Designing a minibinder against a Flavobacteriaceae lipocalin family protein

The binder covered a surface built mainly from β-strands and their adjoining loops, where aromatic side chains lay among charged and polar ones. This surface belonged to the target, a lipocalin family protein from Flavobacteriaceae, or possibly one domain of it. The binder was a 63-residue miniprotein with three helices. Every structure here was predicted, and every verdict on binding was computed from those structures rather than measured.

Target sequence: MKYYRIILLSFIVIFSSCSNKTENEESNSNLIGNWRFVSETYDGEVLESSECEGEQRISFKNDSTYISTWRPGIPNPPETPPCELEQFSGLFNNNEMKISFFLENDTDFTNPTQTVTILTLSESSLIYQTTRRRSFEDDESTISILTWTKIE

Starting binder: MKEELEKLFEEFKKLFKEVMKERGIDEKKLTDEDIYRAFKKWYKLGGSDDLFTRIIGELLKRQ

Structure prediction before any mutation:
């Protein structure tokens, strides 16, 4: 009875009546697999990246789990191999042109940590946009666009 | 752009420390590197308010 003590859920409850019966399923089969990070634009500007950003990954699996690896949040991580990466995992779903990400224990898919809008999904390319907070003081956000390529 | 992210981190750190203090977590146990790691995780995983709260909850579980 001690698996956690504090989960503070403050979020807007937005009820969207789901009437989507369409079968836009072409994106689902292409999403499954392993993807390599290419770039991120933030507020329209390409963020600087090193060789080690290119080792960042997202893998989407058929069982609705994902594993991603990102550069660690430490000072001065290596910019060239051998790289240091930090792993995160969880659940996802893909509905229409959106991917939602969830913590591993959100098996009911109720509280996404992030929802992104797919701009491009093909056999070799995944491009999506997400909202990034720009300031807490001014409560401002902007858009980032992330580009990934499929790994064989 | 890096200046913007640095400013965002300073705001994050300030808020993070305030919430920790309110919850009785000894903020002196966390270094700036620990908070920066939390910030990067928060940013990379979506940067939502819900995720901010969940990351603090994870730190509580590890104590």
């Amino acid at each position: 009875m001690k698996y956690y003590r504090i989960i503070l859920l403050s979020f807007i409850v937005i009820f969207s009546s789901c009437s989507n019966k369409t079968e836009n399923e072409e994106s689902n089969s292409n999403l499954i697999g392993n993807w390599r990070f290419v770039s991120e634009t933030y507020d329209g500007e390409v963020l600087e990246s090193s060789e080690c950003e290119g080792e960042q990954r997202i893998s989407f699996k058929n069982d609705s789990t994902y594993i991603s690896t990102w550069r660690p949040g430490i000072p001065n991580p290596p910019e060239t191999p051998p790289c240091e990466l930090e792993q995160f995992s969880g659940l996802f779903n893909n509905n229409e042109m959106k991917i939602s990400f969830f913590l591993e224990n959100d098996t009911d898919f109720t509280n996404p940590t992030q929802t992104v809008t797919i701009l491009t999904l093909s056999e070799s390319s995944l491009i999506y946009q997400t909202t990034r907070r720009r300031s807490f003081e001014d409560d401002e956000s902007t858009i980032s666009i992330l580009t990934w390529t499929k790994i064989e | 752009m890096k200046e913007e992210l640095e400013k965002l981190f300073e705001e994050f750190k300030k808020l993070f420390k305030e919430v920790m203090k309110e919850r009785g977590i000894d903020e002196k146990k966390l270094t700036d590197e620990d908070i920066y790691r939390a910030f990067k995780k928060w940013y990379k995983l979506g940067g939502s308010d819900d995720l901010f709260t969940r990351i603090i909850g994870e730190l509580l579980k590890r104590q």

At the start, binder helix 1 set L8, F12 and L15 against target F136. Helix 2 reached from target G73 and P75 to target F88 and R132, while helix 3 paired D49 with target R133. Each step made one or more substitutions in the parent, meaning the best design so far. Below, residues belong to the binder unless marked as the target's.

Step 1. The L51A variant was predicted to bind the target far better. In helix 3, L51 had rested against target T113, which the alanine only grazed. The binder shifted: L5 met target Y42 and Y43 gained a hydrogen bond to target E40, although L8 left target R133, K44 lost its hydrogen bond to the backbone of target R71, and E4 approached the like charge of target D43. The bulky leucine may have kept the binder from seating well. L51A was carried forward.

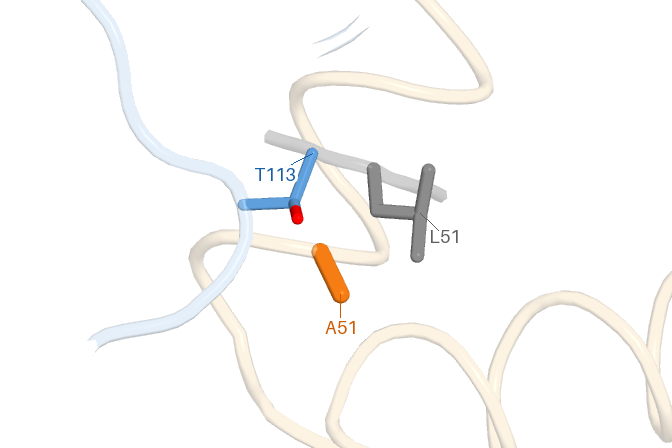
L51A beside target T113, with the old side chain in gray, the new one in orange and target residues in blue. In every panel, a dashed line is a polar contact in that particular model; only those that persist from model to model count as bonds in the text.

Step 2. What M20L+K44R did to predicted binding was improve it. Position 20 had no lasting target contact with either side chain. In helix 2, K44 had lain against target W70; arginine kept that contact, added target F88 and formed a salt bridge with target E86. Its flat, charged guanidinium group suits aromatic rings next to an acid, which makes K44R the likelier contributor, though it was not tested alone. Both substitutions joined the parent.

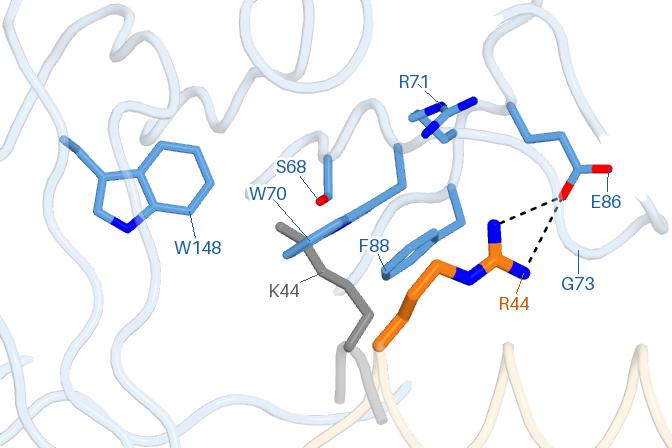
K44R among target residues including W70, E86 and F88.

Step 3. With E22K+D49G, the modelled complex seemed far more loosely bound. E22 in helix 1 had only brushed target Y3, and lysine found no steady partner. Glycine at 49 removed the salt bridge to target R133, and R54 came away from target N111 and T113. The lost charge pair and glycine's tendency to loosen a helix were plausible causes, but E22K could have contributed. The parent was kept.

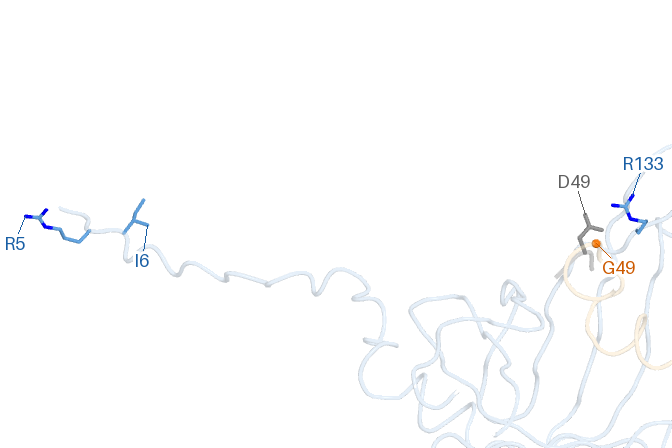
D49G with target R5, I6 and R133.

Step 4. Predicted binding after K41L was about the same. Neither the parent's lysine nor the leucine held a contact from this helix 2 position. Elsewhere, gains such as a hydrogen bond from E58 to target N105 came with the loss of E4's packing against target R134. A side chain with no steady partner apparently had little to lose, and the substitution was not adopted.

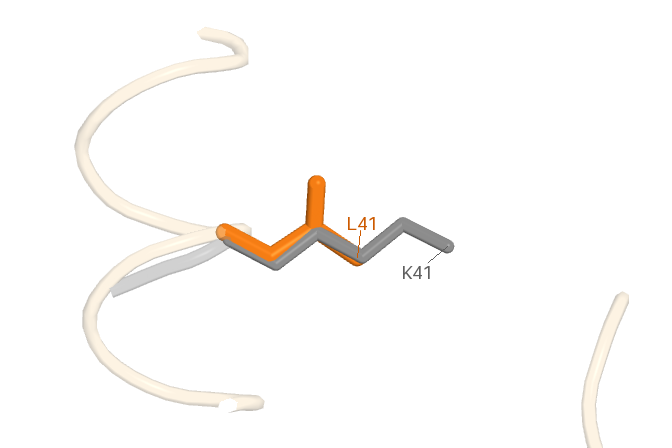
K41L, with no target residue near enough to be drawn.

Step 5. Set against the parent, D50E+F52M underperformed in the prediction. In helix 3, the longer glutamate extended the contact at 50 from target T113 to target N111 and P112 as well. However, F52 had nestled against target I6 and F136, and methionine held neither. G47 also lost its backbone hydrogen bond with target R133. Losing a rigid ring from this hydrophobic patch probably outweighed the added reach, and the pair was dropped.

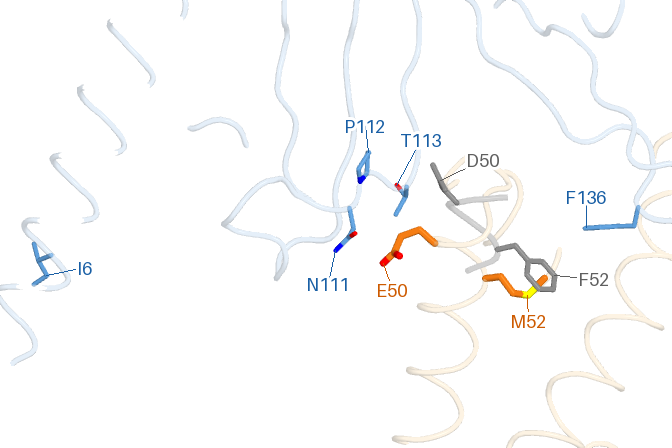
D50E+F52M with target I6, N111, P112, T113 and F136.

Step 6. The K40N+L45Q variant was expected to bind about as well as the parent. In helix 2, K40 had leaned on target G73, whereas asparagine touched target W70, P72 and I74 and hydrogen-bonded to the backbone of target G73 and I74, a natural role for a short amide. Glutamine at 45 still met target F88, but the hydrogen bonds from residues 45 and 48 to target T113 disappeared. Gains and losses may have cancelled, and the parent stayed.

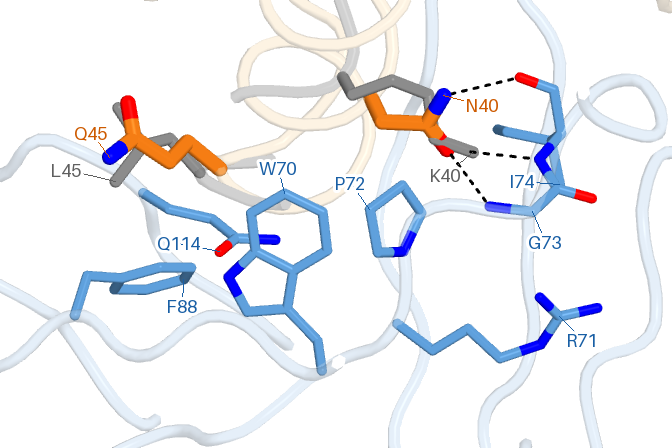
K40N+L45Q with target W70 through I74, F88 and Q114.

Step 7. The effect of L30V was to reduce predicted binding. This loop position had no steady target contact before or after, yet E11 lost its hydrogen bond to the backbone of target E137, and the L45 backbone lost its bond to target T113. Local contacts did not explain the result, though a β-branched valine might have altered the loop and the placement of the helices. L30 was retained.

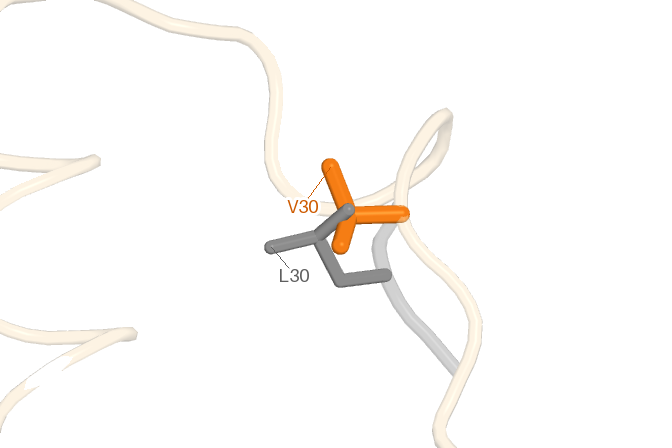
L30V, with no target residue within drawing distance.

Step 8. With L15A, the predicted complex looked less tightly bound. From helix 1, leucine had spanned target I6 and F136, while alanine reached only the latter. R44 and R54 gained hydrogen bonds to the target backbone, but E4's packing against target R134 and L45's bond to target T113 were lost. A methyl group was probably too small to fill this hydrophobic patch, and L15 stayed.

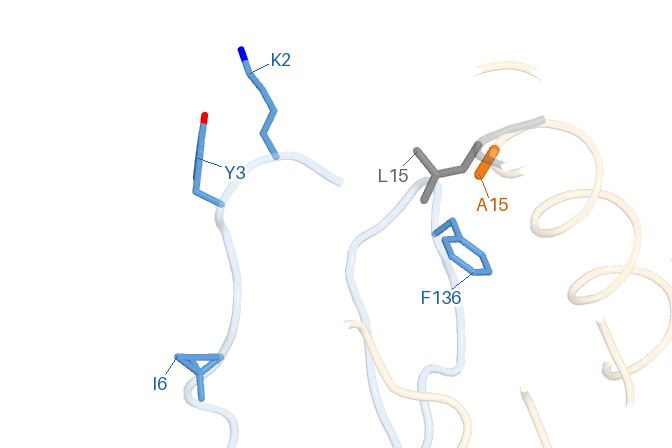
L15A with target K2, Y3, I6 and F136.

Step 9. Computed binding after L8M+Y43L was far weaker. In the parent, L8 in helix 1 had lain against target R134 and F136. Y43 in helix 2 had packed against target E40, Y42 and R132 and hydrogen-bonded to the two charged residues. The variant could not be placed on the target reliably, so its contacts were unknown. Leucine lacks tyrosine's ring and hydroxyl, a plausible cause that could not be separated from L8M. Neither was kept.

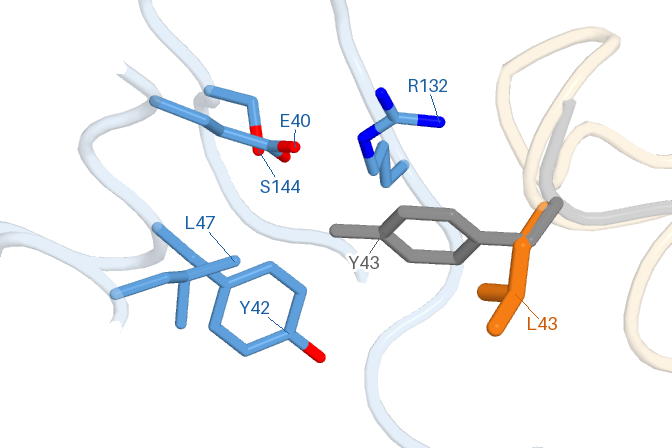
Y43L laid onto the parent's pose, with target E40, Y42, L47, R132 and S144.

Step 10. The Y36K+L45Q pair fell short of the parent in predicted binding. In helix 2, the Y36 ring had covered target G73 and I74, whereas lysine barely reached the glycine. Q45 lost both the packing against target F88 and the backbone hydrogen bond to target T113. L45Q had been tolerated in step 6, which suggested a cost from Y36K, although K40N might have masked a penalty there. The parent was unchanged.

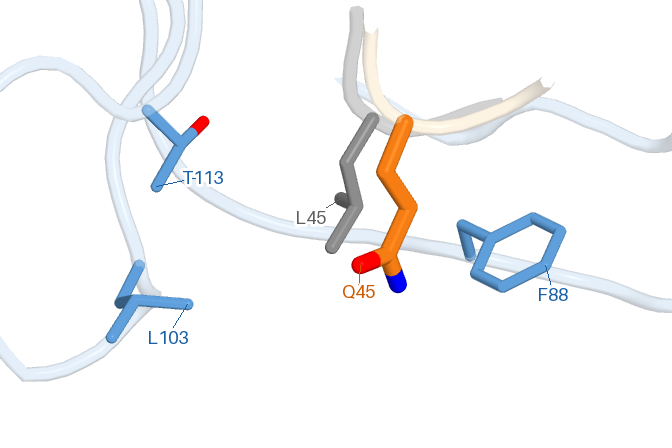
L45Q with target F88, L103 and T113.

Step 11. The E11T+R37K variant was predicted to bind far worse. E11 in helix 1 had hydrogen-bonded to target S135 and the backbone of target F136 and E137. Of these bonds, the shorter threonine kept only that to target F136. In helix 2, residue 37 went from skimming target G73 and I74 to forming a backbone hydrogen bond with the glycine. Glutamate's network seemed to be worth more than relief from the like charge of target E137, although the substitutions were not separated. Both were discarded.

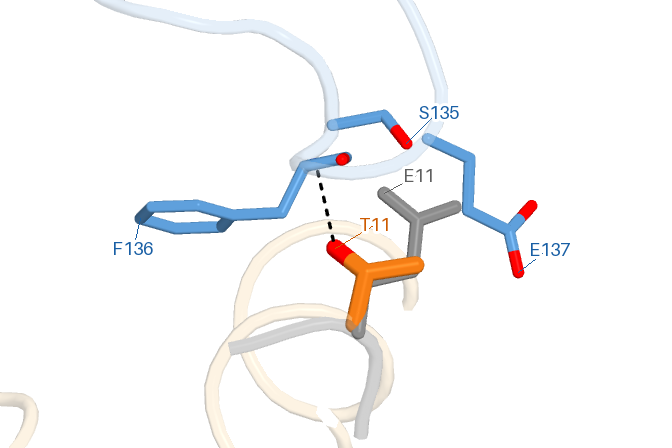
E11T with target S135, F136 and E137.

Step 12. What E11K+E58A did to computed binding was reduce it sharply. No trustworthy pose emerged, so only the old contacts could be read. Lysine could not accept hydrogen bonds from target S135 through E137 as glutamate could, and alanine shortened a helix 3 side chain that had touched target L103. Either change may have mattered, and any attraction between K11 and target E137 apparently failed to compensate. The parent stood.

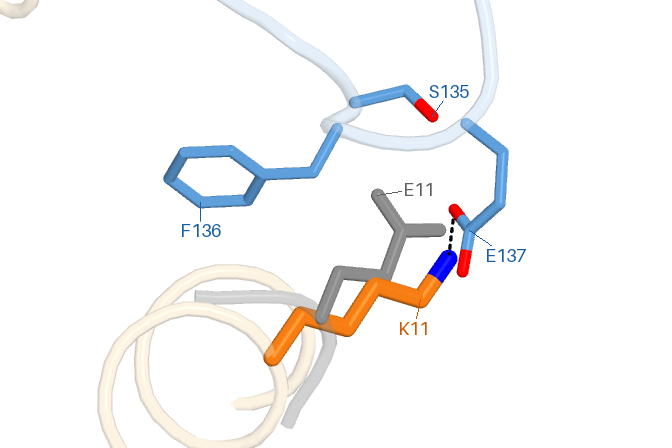
E11K with target S135, F136 and E137.

Step 13. With S48E+D49Y, the modelled complex appeared much more loosely held. S48, in the loop before helix 3, had hydrogen-bonded to the backbone of target T113, while glutamate merely grazed target T115, T130 and T131. Tyrosine at 49 packed against target R133 and F136 but gave up the salt bridge, and Y43 lost a hydrogen bond to target R132. As in step 3, the result suggested that target R133 wanted an acidic partner, though D49 was never changed alone. The pair was set aside.

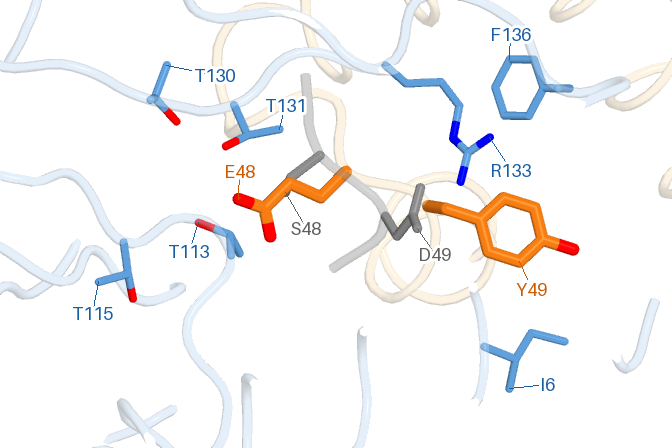
S48E+D49Y with target residues including T113, T131, R133 and F136.

Step 14. Predicted binding after L5K was essentially unchanged. In helix 1, lysine lay against target Y42 as leucine had, probably because its hydrocarbon stem could do similar work. E4 gained a hydrogen bond to target Y42 and was no longer close to target D43. The parent kept L5.

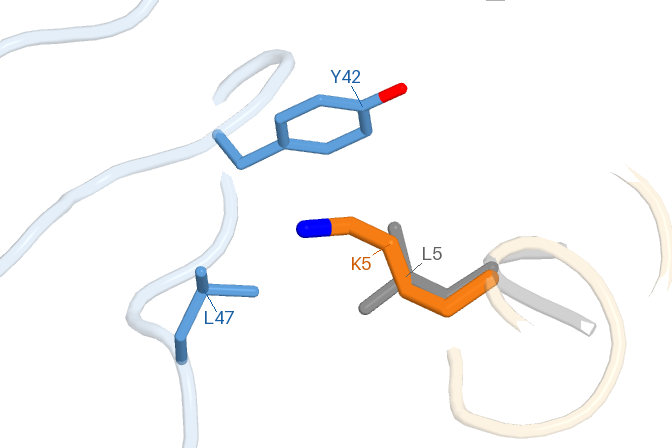
L5K with target Y42 and L47.

Step 15. In the prediction, L5P+Y43V underperformed the parent by a wide margin. Proline lost the contact with target Y42, and valine held none of tyrosine's contacts with target E40, Y42 and R132. The binder shifted, with E4 losing its salt bridge to target R134 and E3 forming one with target R132. This echoed step 9, but proline can also disrupt a helix, so Y43V could not take sole blame. Neither substitution was carried forward.

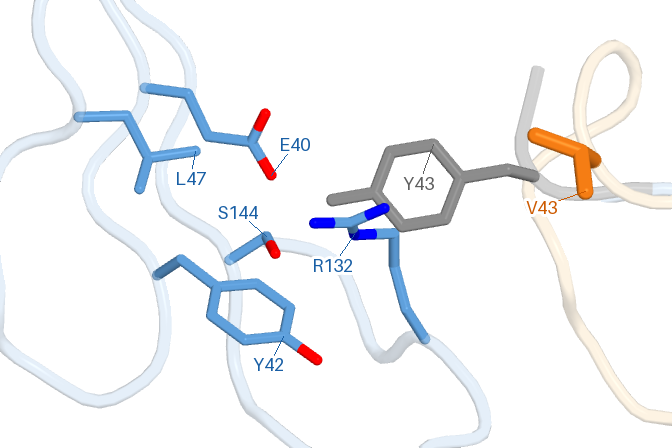
Y43V with target E40, Y42, L47, R132 and S144.

Step 16. The E58D variant was predicted to bind the target worse. Aspartate kept the charge but, being one methylene shorter, lost the contact from helix 3 to target L103. The hydrogen bonds from L45 and S48 to target T113 also disappeared. Reach therefore seemed to matter here, and E58 was retained.

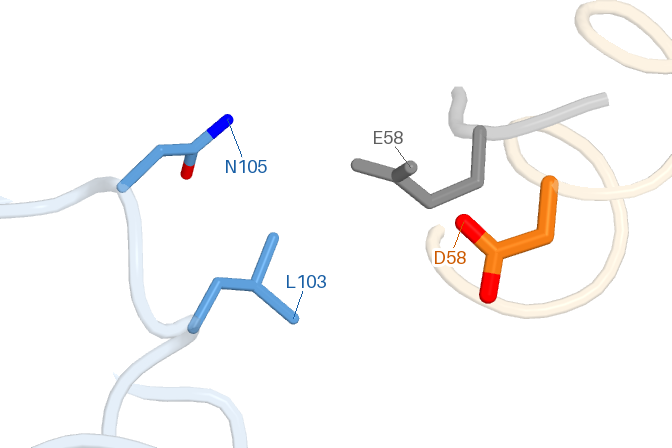
E58D with target L103 and N105.

The best design overall was the parent formed at step 2. It carried M20L+K44R+L51A and was predicted, with a confidently modelled interface, to bind far better than the starting binder.

Final binder: MKEELEKLFEEFKKLFKEVLKERGIDEKKLTDEDIYRAFKKWYRLGGSDDAFTRIIGELLKRQ

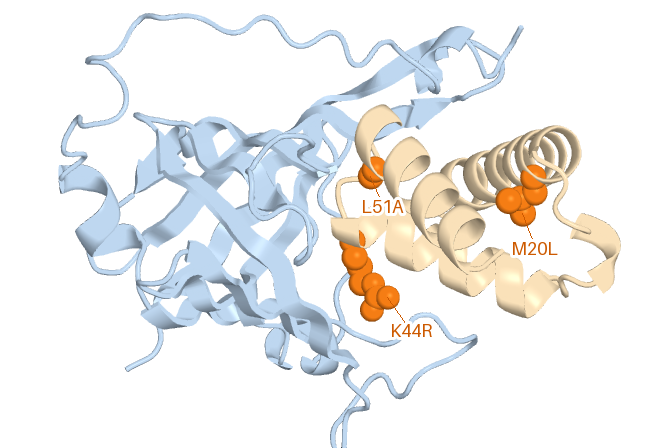
The whole final complex, with the target in pale blue, the binder in pale orange and the side chains of M20L+K44R+L51A as orange spheres.

The predictions favored a small side chain at binder position 51, leucine over alanine at 15, and glutamate over aspartate at 58, each shown by a single substitution. Paired substitutions gave less certain support to an aromatic F52 beside L15 on target I6 and F136, a tyrosine at 43 for target E40 and R132, and an arginine at 44 for target W70, E86 and F88. They likewise pointed to E11 for hydrogen bonds along target S135 through E137, D49 for target R133, a small polar S48 near target T113, and perhaps the Y36 ring over target G73 and I74.

The models tolerated lysine at 5 and leucine at 41. They disfavored leucine's bulk at 51, thinner packing around target F136, and every variant that replaced E11, Y43 or D49. They also disfavored valine at loop position 30, even though that residue had no steady contact with the target.